# Side-chain swaps in a minibinder against archease

The target is the protein archease, from Archaea.

Target sequence: MPLERGYRELEHTADAYIEAYGPTLEAAFEEAAKALFNVMIFIEKVEPKQEDKFTIEAEDKEALLMDWLSELLFRFMADGIAYRDFKIEKIEKTDEGYRLKAKAYGEPFILEKHGYKTEVKAVTYYRMEIIEGKDQCKVRFVLDL

Starting binder sequence: QEELEELLNFLEEELEKALRLGLISERRYERVKRKIERARERGSLQAAKFVYRQNFEPPFKDNPAFEELREFFEERFR

Folding the sequences together gives this model.
């Protein structure tokens, strides 16, 4: 049986309501990033030709998820980078909240290769949930389309 | 182009206002300021619009101190 991680769209109307999950909070955040790009492009067409590094800090775990996904979306919009795979080293508690360090793997976005499915305008706090269970962590969030 | 610079300049001014009013931390100020700079470096109106929608629209939607920015954005970019 594969490790229980992945993502799914719980609703897709004027917005996308997504649940991402995994055995750890780090894995759930990684799957959330994959879900974000899968909404926008055909993520399976992205090749891991470059590695980009990230440090995200925030006051709480919800803000950390928000800033994680928002930074990735910003890099897609501003730098034209499509990401396929993500590796979060660890989500650490700090004096002022939380920090994560991560790597993302992808390549420059190419419309004819990667497609463009749906524009994501923003990541929102609406209906955001972080559920940390003994054997599974889940995050839920809404993307404004 | 000129619309991009107008939006970015307005965002910079409003970001400074948010800091002066104590509505954001110094850390959040620096993060958003860097995103504005990156949007300018890339010449990306899409990135600038994202900065507005992510950092000003939900947090300050009903705050009258940011009404001018909201009206500007709605008239030009909606």
């Amino acid at each position: 049986m594969p490790l229980e991680r992945g993502y799914r769209e719980l609703e897709h109307t004027a917005d996308a309501y997504i649940e991402a999950y995994g055995p750890t909070l780090e894995a759930a955040f990684e799957e959330a990033a994959k879900a974000l790009f899968n909404v926008m492009i055909f993520i399976e067409k992205v090749e891991p030709k470059q590695e980009d590094k990230f440090t995200i800090e925030a006051e709480d775990k919800e803000a950390l998820l928000m800033d994680w996904l928002s930074e990735l979306l910003f890099r897609f919009m501003a730098d034209g980078i499509a990401y396929r795979d993500f590796k979060i080293e660890k989500i650490e508690k700090t004096d002022e909240g939380y920090r994560l360090k991560a790597k993302a793997y992808g390549e420059p976005f190419i419309l004819e290769k990667h497609g463009y499915k749906t524009e994501v305008k923003a990541v929102t706090y609406y209906r955001m949930e972080i559920i940390e269970g003994k054997d599974q962590c889940k995050v839920r969030f809404v993307l404004d389309l | 182009q000129e619309e991009l610079e107008e939006l970015l300049n307005f965002l910079e001014e409003e970001l400074e206002k948010a800091l002066r009013l104590g509505l954001i931390s110094e850390r959040r100020y620096e993060r958003v300021k860097r995103k504005i700079e990156r949007a300018r470096e890339r010449g990306s109106l899409q990135a600038a619009k994202f900065v507005y929608r992510q950092n000003f629209e939900p947090p300050f939607k009903d705050n009258p101190a940011f009404e001018e920015l909201r009206e500007f954005f709605e008239e030009r970019f909606r």

All structures and all gains or losses in binding described here are computed predictions, untested by experiment.

1. The first variant carries Q46N, shortening a glutamine in binder helix 3 that rests against target Met77. It ranks level with the starting design, which remains the running best. Asn46 only grazes Met77, and binder Phe50 loses its own contact there, suggesting that neither contact is decisive.

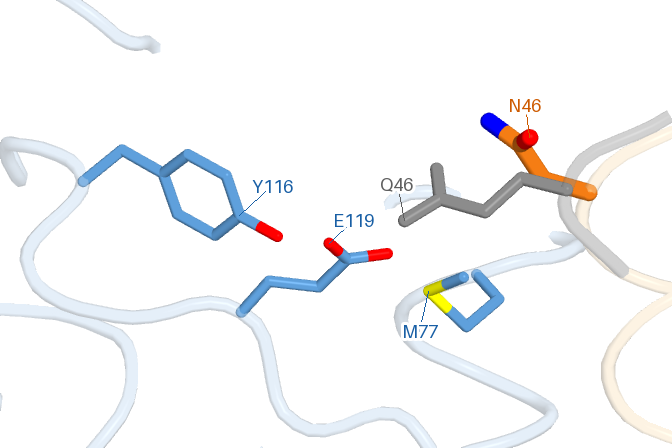
Q46N near target Met77, Tyr116 and Glu119, with the old side chain gray, the new one orange and target residues blue. The close-ups each come from a single predicted structure, whose polar contacts are dashed; the text counts only contacts that most of the models share.

2. R42W/S44T/F50L replaces Arg42 in helix 2, which salt-bridges to target Asp79; loop residue Ser44, which grazes target Met77 and Ala78; and Phe50 in helix 3, which lies against target Ser70, Leu73, Phe74, Met77 and Ala122. The variant underperforms in silico. It has no reliable bound pose, and the swaps' separate effects are unresolved.

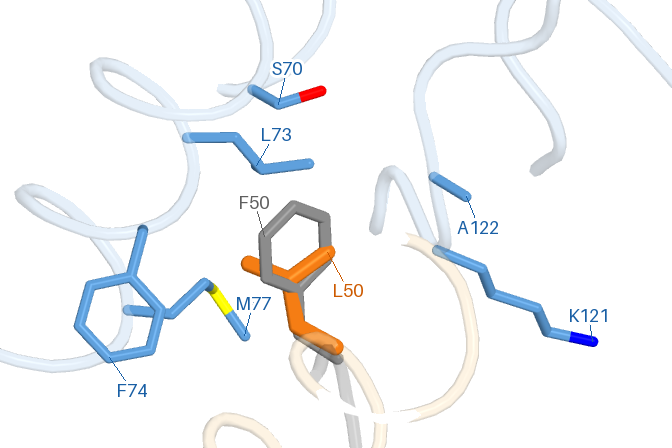
F50L with target Ser70, Leu73, Phe74, Met77 and Ala122.

3. A39P/A47S/F50M alters Phe50 together with Ala39, which skims target Phe74, and Ala47, which contacts target Phe74 and Ala78. Predicted affinity falls. Met50 retains only target Leu73 and Phe74, and Ser47 only Phe74. Reduced hydrophobic coverage is a plausible cause, although proline may also strain helix 2.

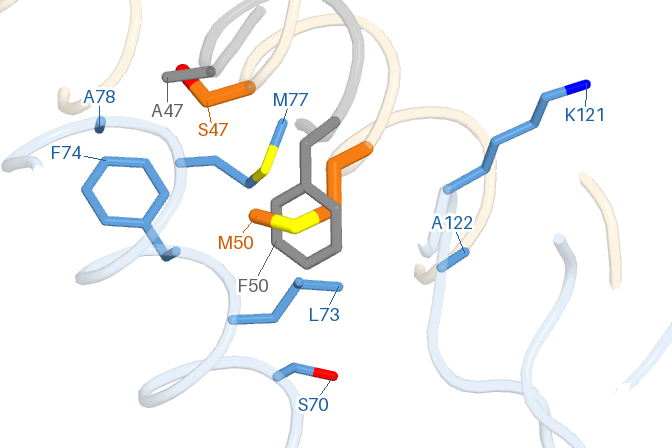
F50M and A47S with target Leu73, Phe74, Met77 and Ala78.

4. R27I/R38F/S44A changes Ser44 and two helix 2 arginines: Arg27 pairs with target Glu57 and Glu96, while Arg38 pairs with target Glu71 and Asp79 and leans on Phe74. The ranking hardly moves, and the starting design stays. Phe38 contacts target Phe74, Ala78 and Asp79, whereas Ile27 and Ala44 make little contact. The lost salt bridges may be dispensable or offset by the new packing.

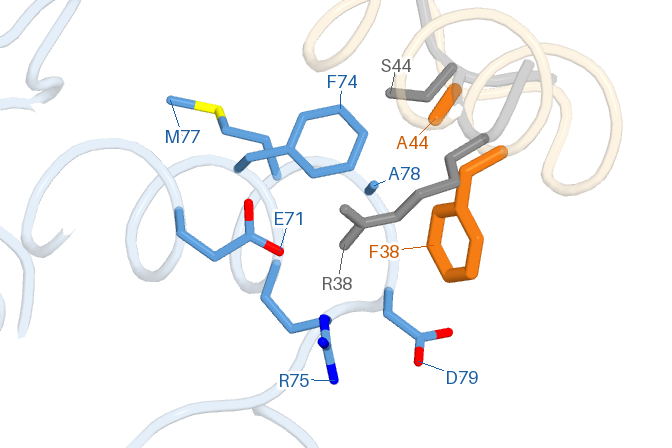
R38F and S44A with target Glu71, Phe74, Arg75, Ala78 and Asp79.

5. R42W alone removes the arginine that pairs with target Asp79 and hydrogen-bonds to the backbone of Ala78 and Asp79. By the model, this variant is less likely to bind. No dependable pose emerges; a bulky, neutral indole probably substitutes poorly for a flexible cation beside these oxygen atoms.

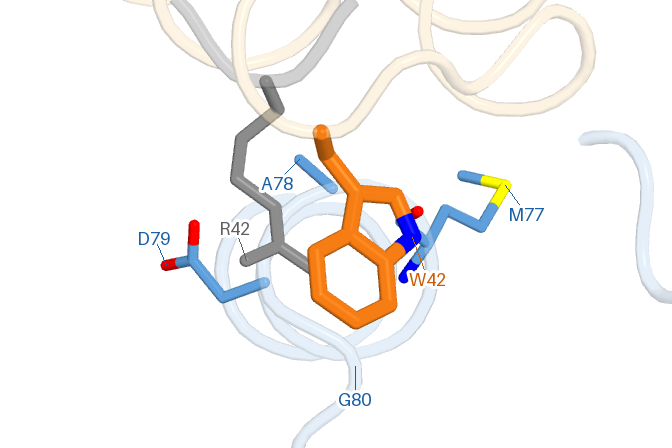
R42W with target Met77, Ala78, Asp79 and Gly80.

6. R42E reverses the charge of the same partner of target Asp79. Predicted affinity falls sharply, and the binder cannot be placed with confidence. Repulsion between carboxylates would explain why glutamate costs more than tryptophan.

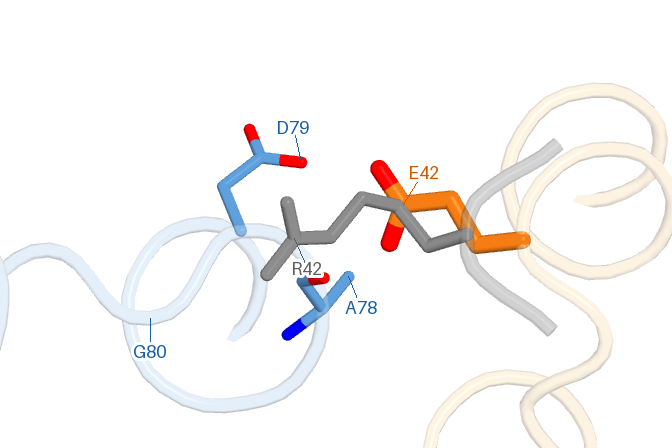
R42E with target Ala78, Asp79 and Gly80.

7. P58Q replaces a loop proline that has no persistent target contact. The variant ranks far higher and becomes the running best. Gln58 packs against Ala122 and Thr124 on a target strand, binder Gln54 gains contact with Ala122, and binder Arg53 pairs with target Glu119. Engaging this region, perhaps helped by a freer loop backbone, apparently outweighs the salt bridges lost from Arg27 to target Glu57 and from Arg38 to target Asp79.

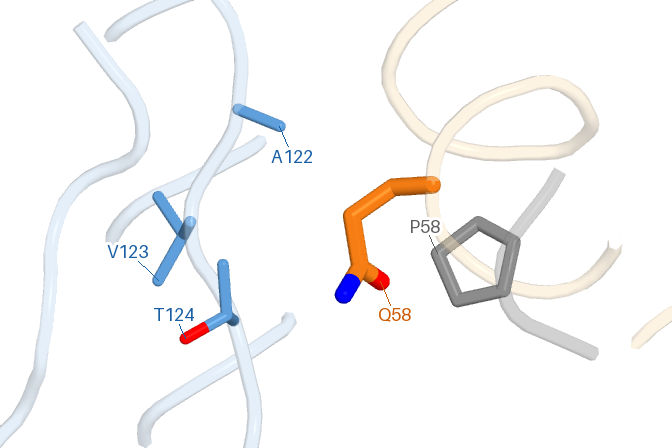
P58Q with target Ala122, Val123 and Thr124.

8. On the Gln58 design, A39K/S44D/Q46N changes Ala39 in helix 2, Ser44, now hydrogen-bonded to the backbone of target Met77, and Gln46, which also touches Met77. The variant ranks far lower and lacks a reliable pose. Since Q46N was neutral earlier, the new charges are the likelier cause: lysine may crowd a tight site, and aspartate cannot donate a hydrogen bond as serine can.

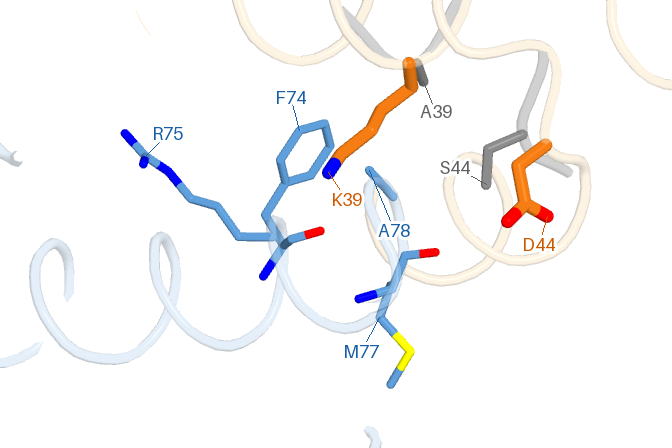
A39K and S44D, laid onto the earlier design's pose, with target Phe74, Arg75, Met77 and Ala78.

9. Q46R introduces a positive charge where glutamine meets target Met77. Predicted affinity is essentially unchanged, and the swap is not kept. Arg46 makes the same contact and finds no acidic partner, consistent with a tolerant position.

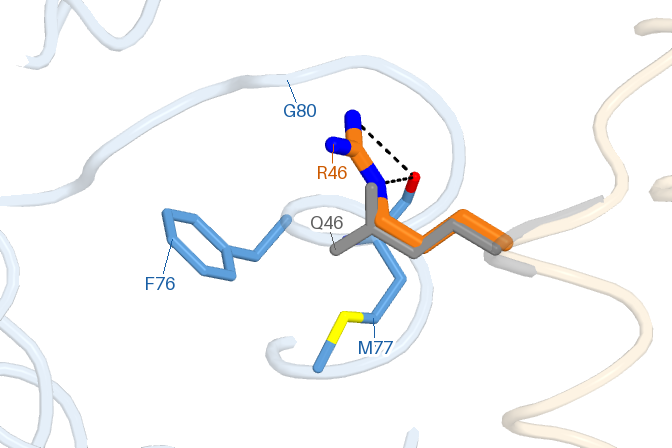
Q46R with target Phe76, Met77 and Gly80.

10. A47Y/Q54R/Q58L replaces Ala47, against target Phe74 and Ala78; Gln54, which touches target Ser70 and Ala122 and hydrogen-bonds to the Val123 backbone; and Gln58, against target Ala122 and Thr124. The variant underperforms by a wide margin in silico. Without a trustworthy pose, crowding by tyrosine and loss of the strand contacts both remain possible explanations.

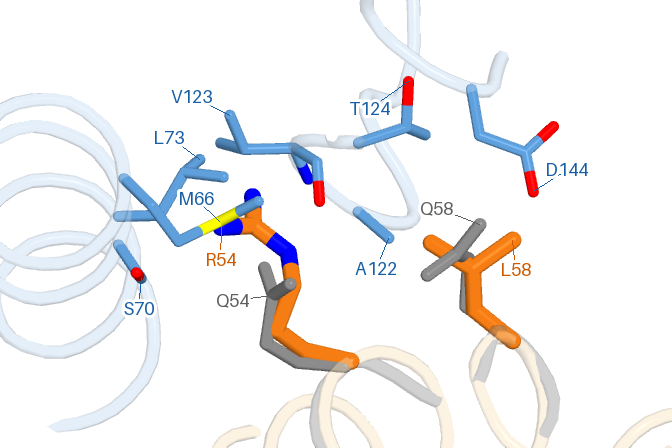
Q54R and Q58L, laid onto the earlier design's pose, with target Ser70, Ala122, Val123 and Thr124.

11. E67K reverses a charge in helix 4, at a residue with no lasting target contact. The variant ranks alongside the running best and is set aside. Lys67 also stays off the target, which probably explains the result, and an added contact between binder Ala47 and target Met77 brings no evident gain.

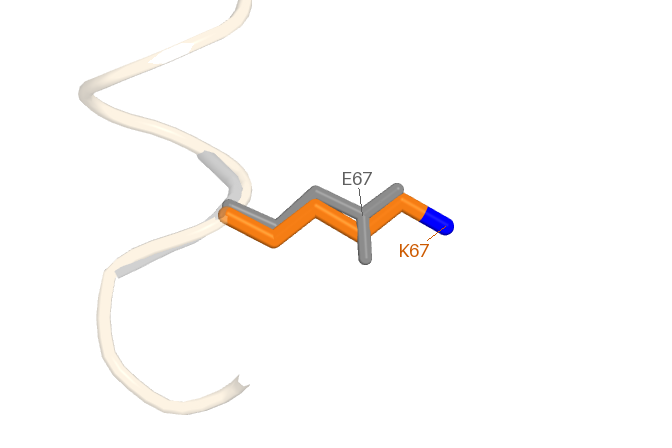
E67K, with no target residue near enough to be drawn.

12. K35R changes a helix 2 lysine that pairs with target Glu71 and lies against Phe74. By the model, binding is about as likely as before, so Lys35 stays. Arg35 keeps both contacts and hydrogen-bonds to target Ser70, while binder Arg38 trades target Glu71 for Asp79. Either cation appears adequate at position 35.

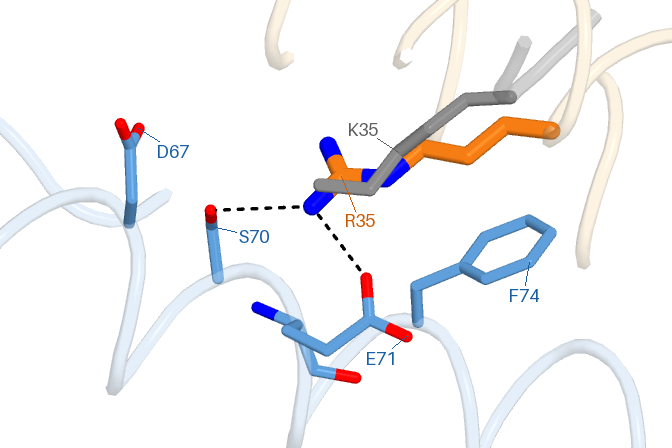
K35R with target Asp67, Ser70, Glu71 and Phe74.

13. R38H/R42K/A47G alters Arg38, which pairs with target Glu71 and touches Phe74 but lies near the like-charged Arg75; Arg42, paired with target Asp79; and Ala47, against target Phe74 and Ala78. Predicted affinity rises, making this the running best. His38 packs against target Phe74 and hydrogen-bonds to Asp79, while Lys42 and Gly47 make only glancing contact. Binder Ser44 gains packing and a backbone hydrogen bond at target Ala78. Relief of repulsion and a closer local fit may both help, but no single swap can be credited.

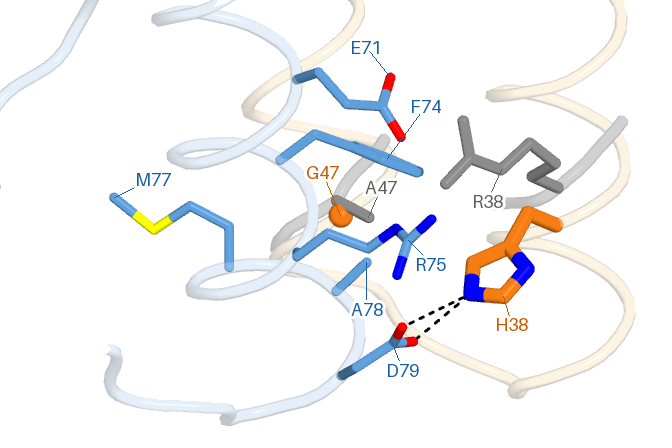
R38H and A47G with target Phe74, Arg75, Ala78 and Asp79.

14. K35R is applied to the new running best, where Lys35 still contacts target Glu71 and Phe74. The two designs perform comparably in silico, and lysine is retained. Arginine adds packing and a hydrogen bond at target Ser70, which again seem to contribute little.

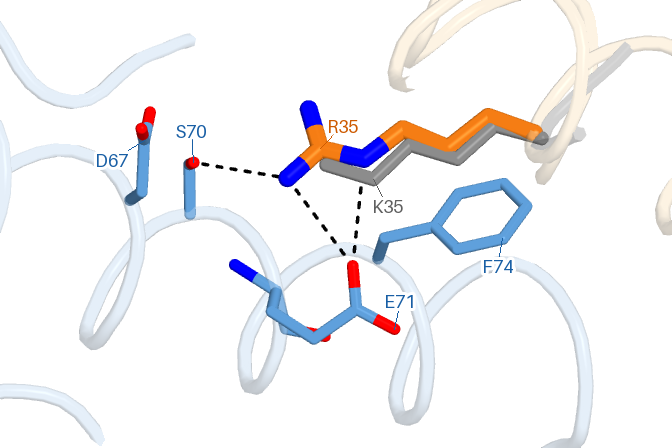
K35R in the His38 design, with target Asp67, Ser70, Glu71 and Phe74.

15. Q46N shortens a glutamine that now only brushes target Met77. Predicted affinity holds steady, leaving the running best in place. Asn46 makes fuller contact with Met77 this time, further suggesting that this contact has little influence.

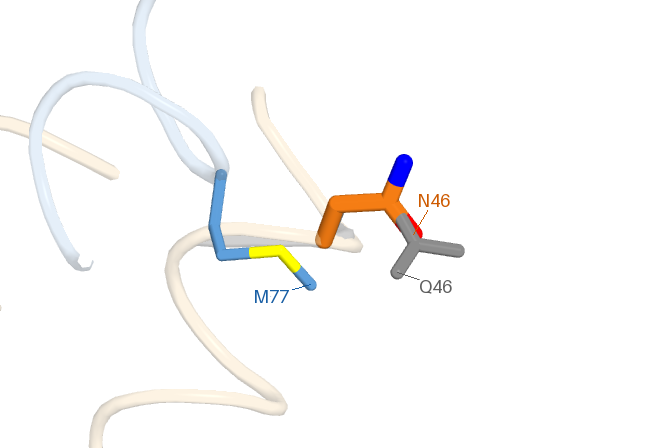
Q46N with target Met77.

16. R27G/H38Y/Q58M replaces Arg27, which touches target Ala58 and pairs with Glu59 and Glu96; His38, at target Phe74 and Asp79; and Gln58, at target Ala122 and Thr124. The variant ranks lower. Tyr38 and Met58 preserve their predecessors' contacts, but Gly27 keeps none. Because removing Arg27 was tolerated in variant 4, lost salt bridges may not be the whole explanation; glycine could also destabilize helix 2.

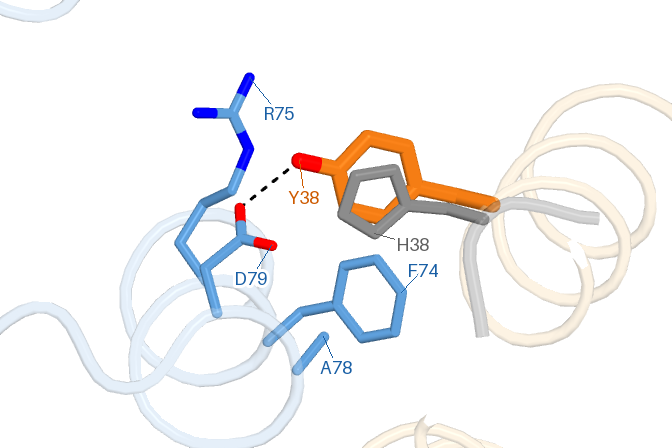
H38Y with target Phe74, Arg75, Ala78 and Asp79.

17. R27A/G47Y/F50G changes the same Arg27, along with Gly47, which skims target Phe74, Met77 and Ala78, and Phe50, which covers target Ser70, Leu73, Phe74 and Met77. The model finds this variant far less likely to bind. Tyr47 contacts target Phe74 and Ala78, but Gly50 scarcely reaches Phe74. The binder shifts, and its Lys35 loses target Glu71 and Phe74. Removing the central ring while adding bulk beside it probably spoils the fit.

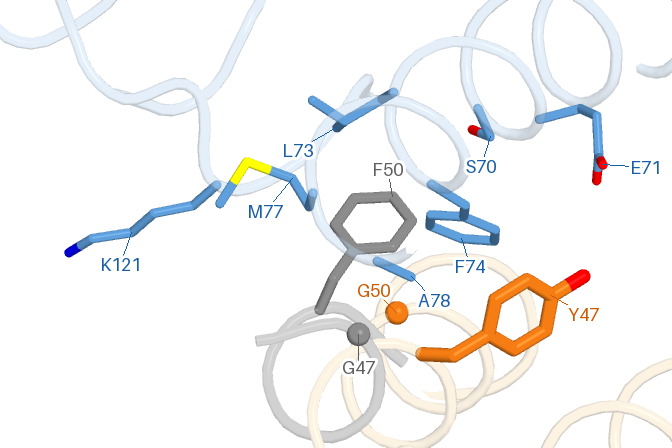
F50G and G47Y with target Ser70, Leu73, Phe74, Met77 and Ala78.

The overall best is variant 13, which carries R38H/R42K/A47G/P58Q. It ranks far higher than the starting design, and its interface is predicted with confidence.

Final binder sequence: QEELEELLNFLEEELEKALRLGLISERRYERVKRKIEHAREKGSLQGAKFVYRQNFEQPFKDNPAFEELREFFEERFR

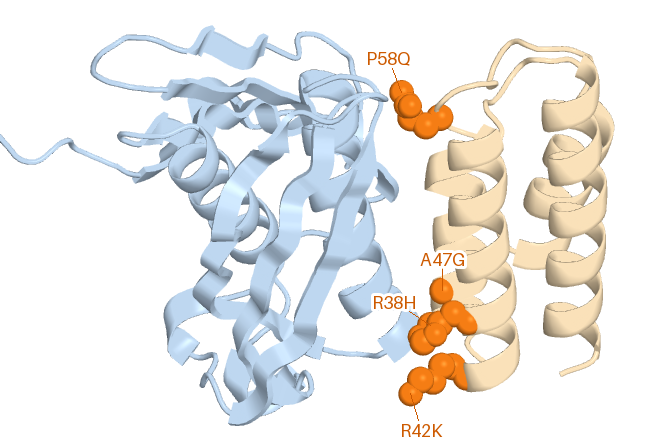
The final complex, with the target pale blue, the binder pale orange and the side chains that differ from the start as orange spheres.

The predictions favor a binder that covers the hydrophobic patch around target Phe74, here with aromatic Phe50 and aliphatic Val51. They also favor reaching the target strand from Ala122 to Thr124 with Gln54 and Gln58, the latter providing the only gain traced to a single swap. Along binder helix 2, cationic Arg27, Arg31 and Lys35 meet target acids, although Arg27 appears replaceable and arginine serves equally at 35. Near target Ala78 and Asp79, the preferred combination is a hydrogen-bonding His38 and Ser44, a cation at 42 and a very small residue at 47. Binder positions 46 and 67 tolerate the swaps tried.

The predictions disfavor tryptophan and especially glutamate at binder position 42. On the weaker evidence of combined swaps, they also argue against replacing Phe50 with smaller or nonaromatic residues, placing tyrosine at 47, introducing proline or glycine into helix 2, and adding charges at 39, 44 or 54.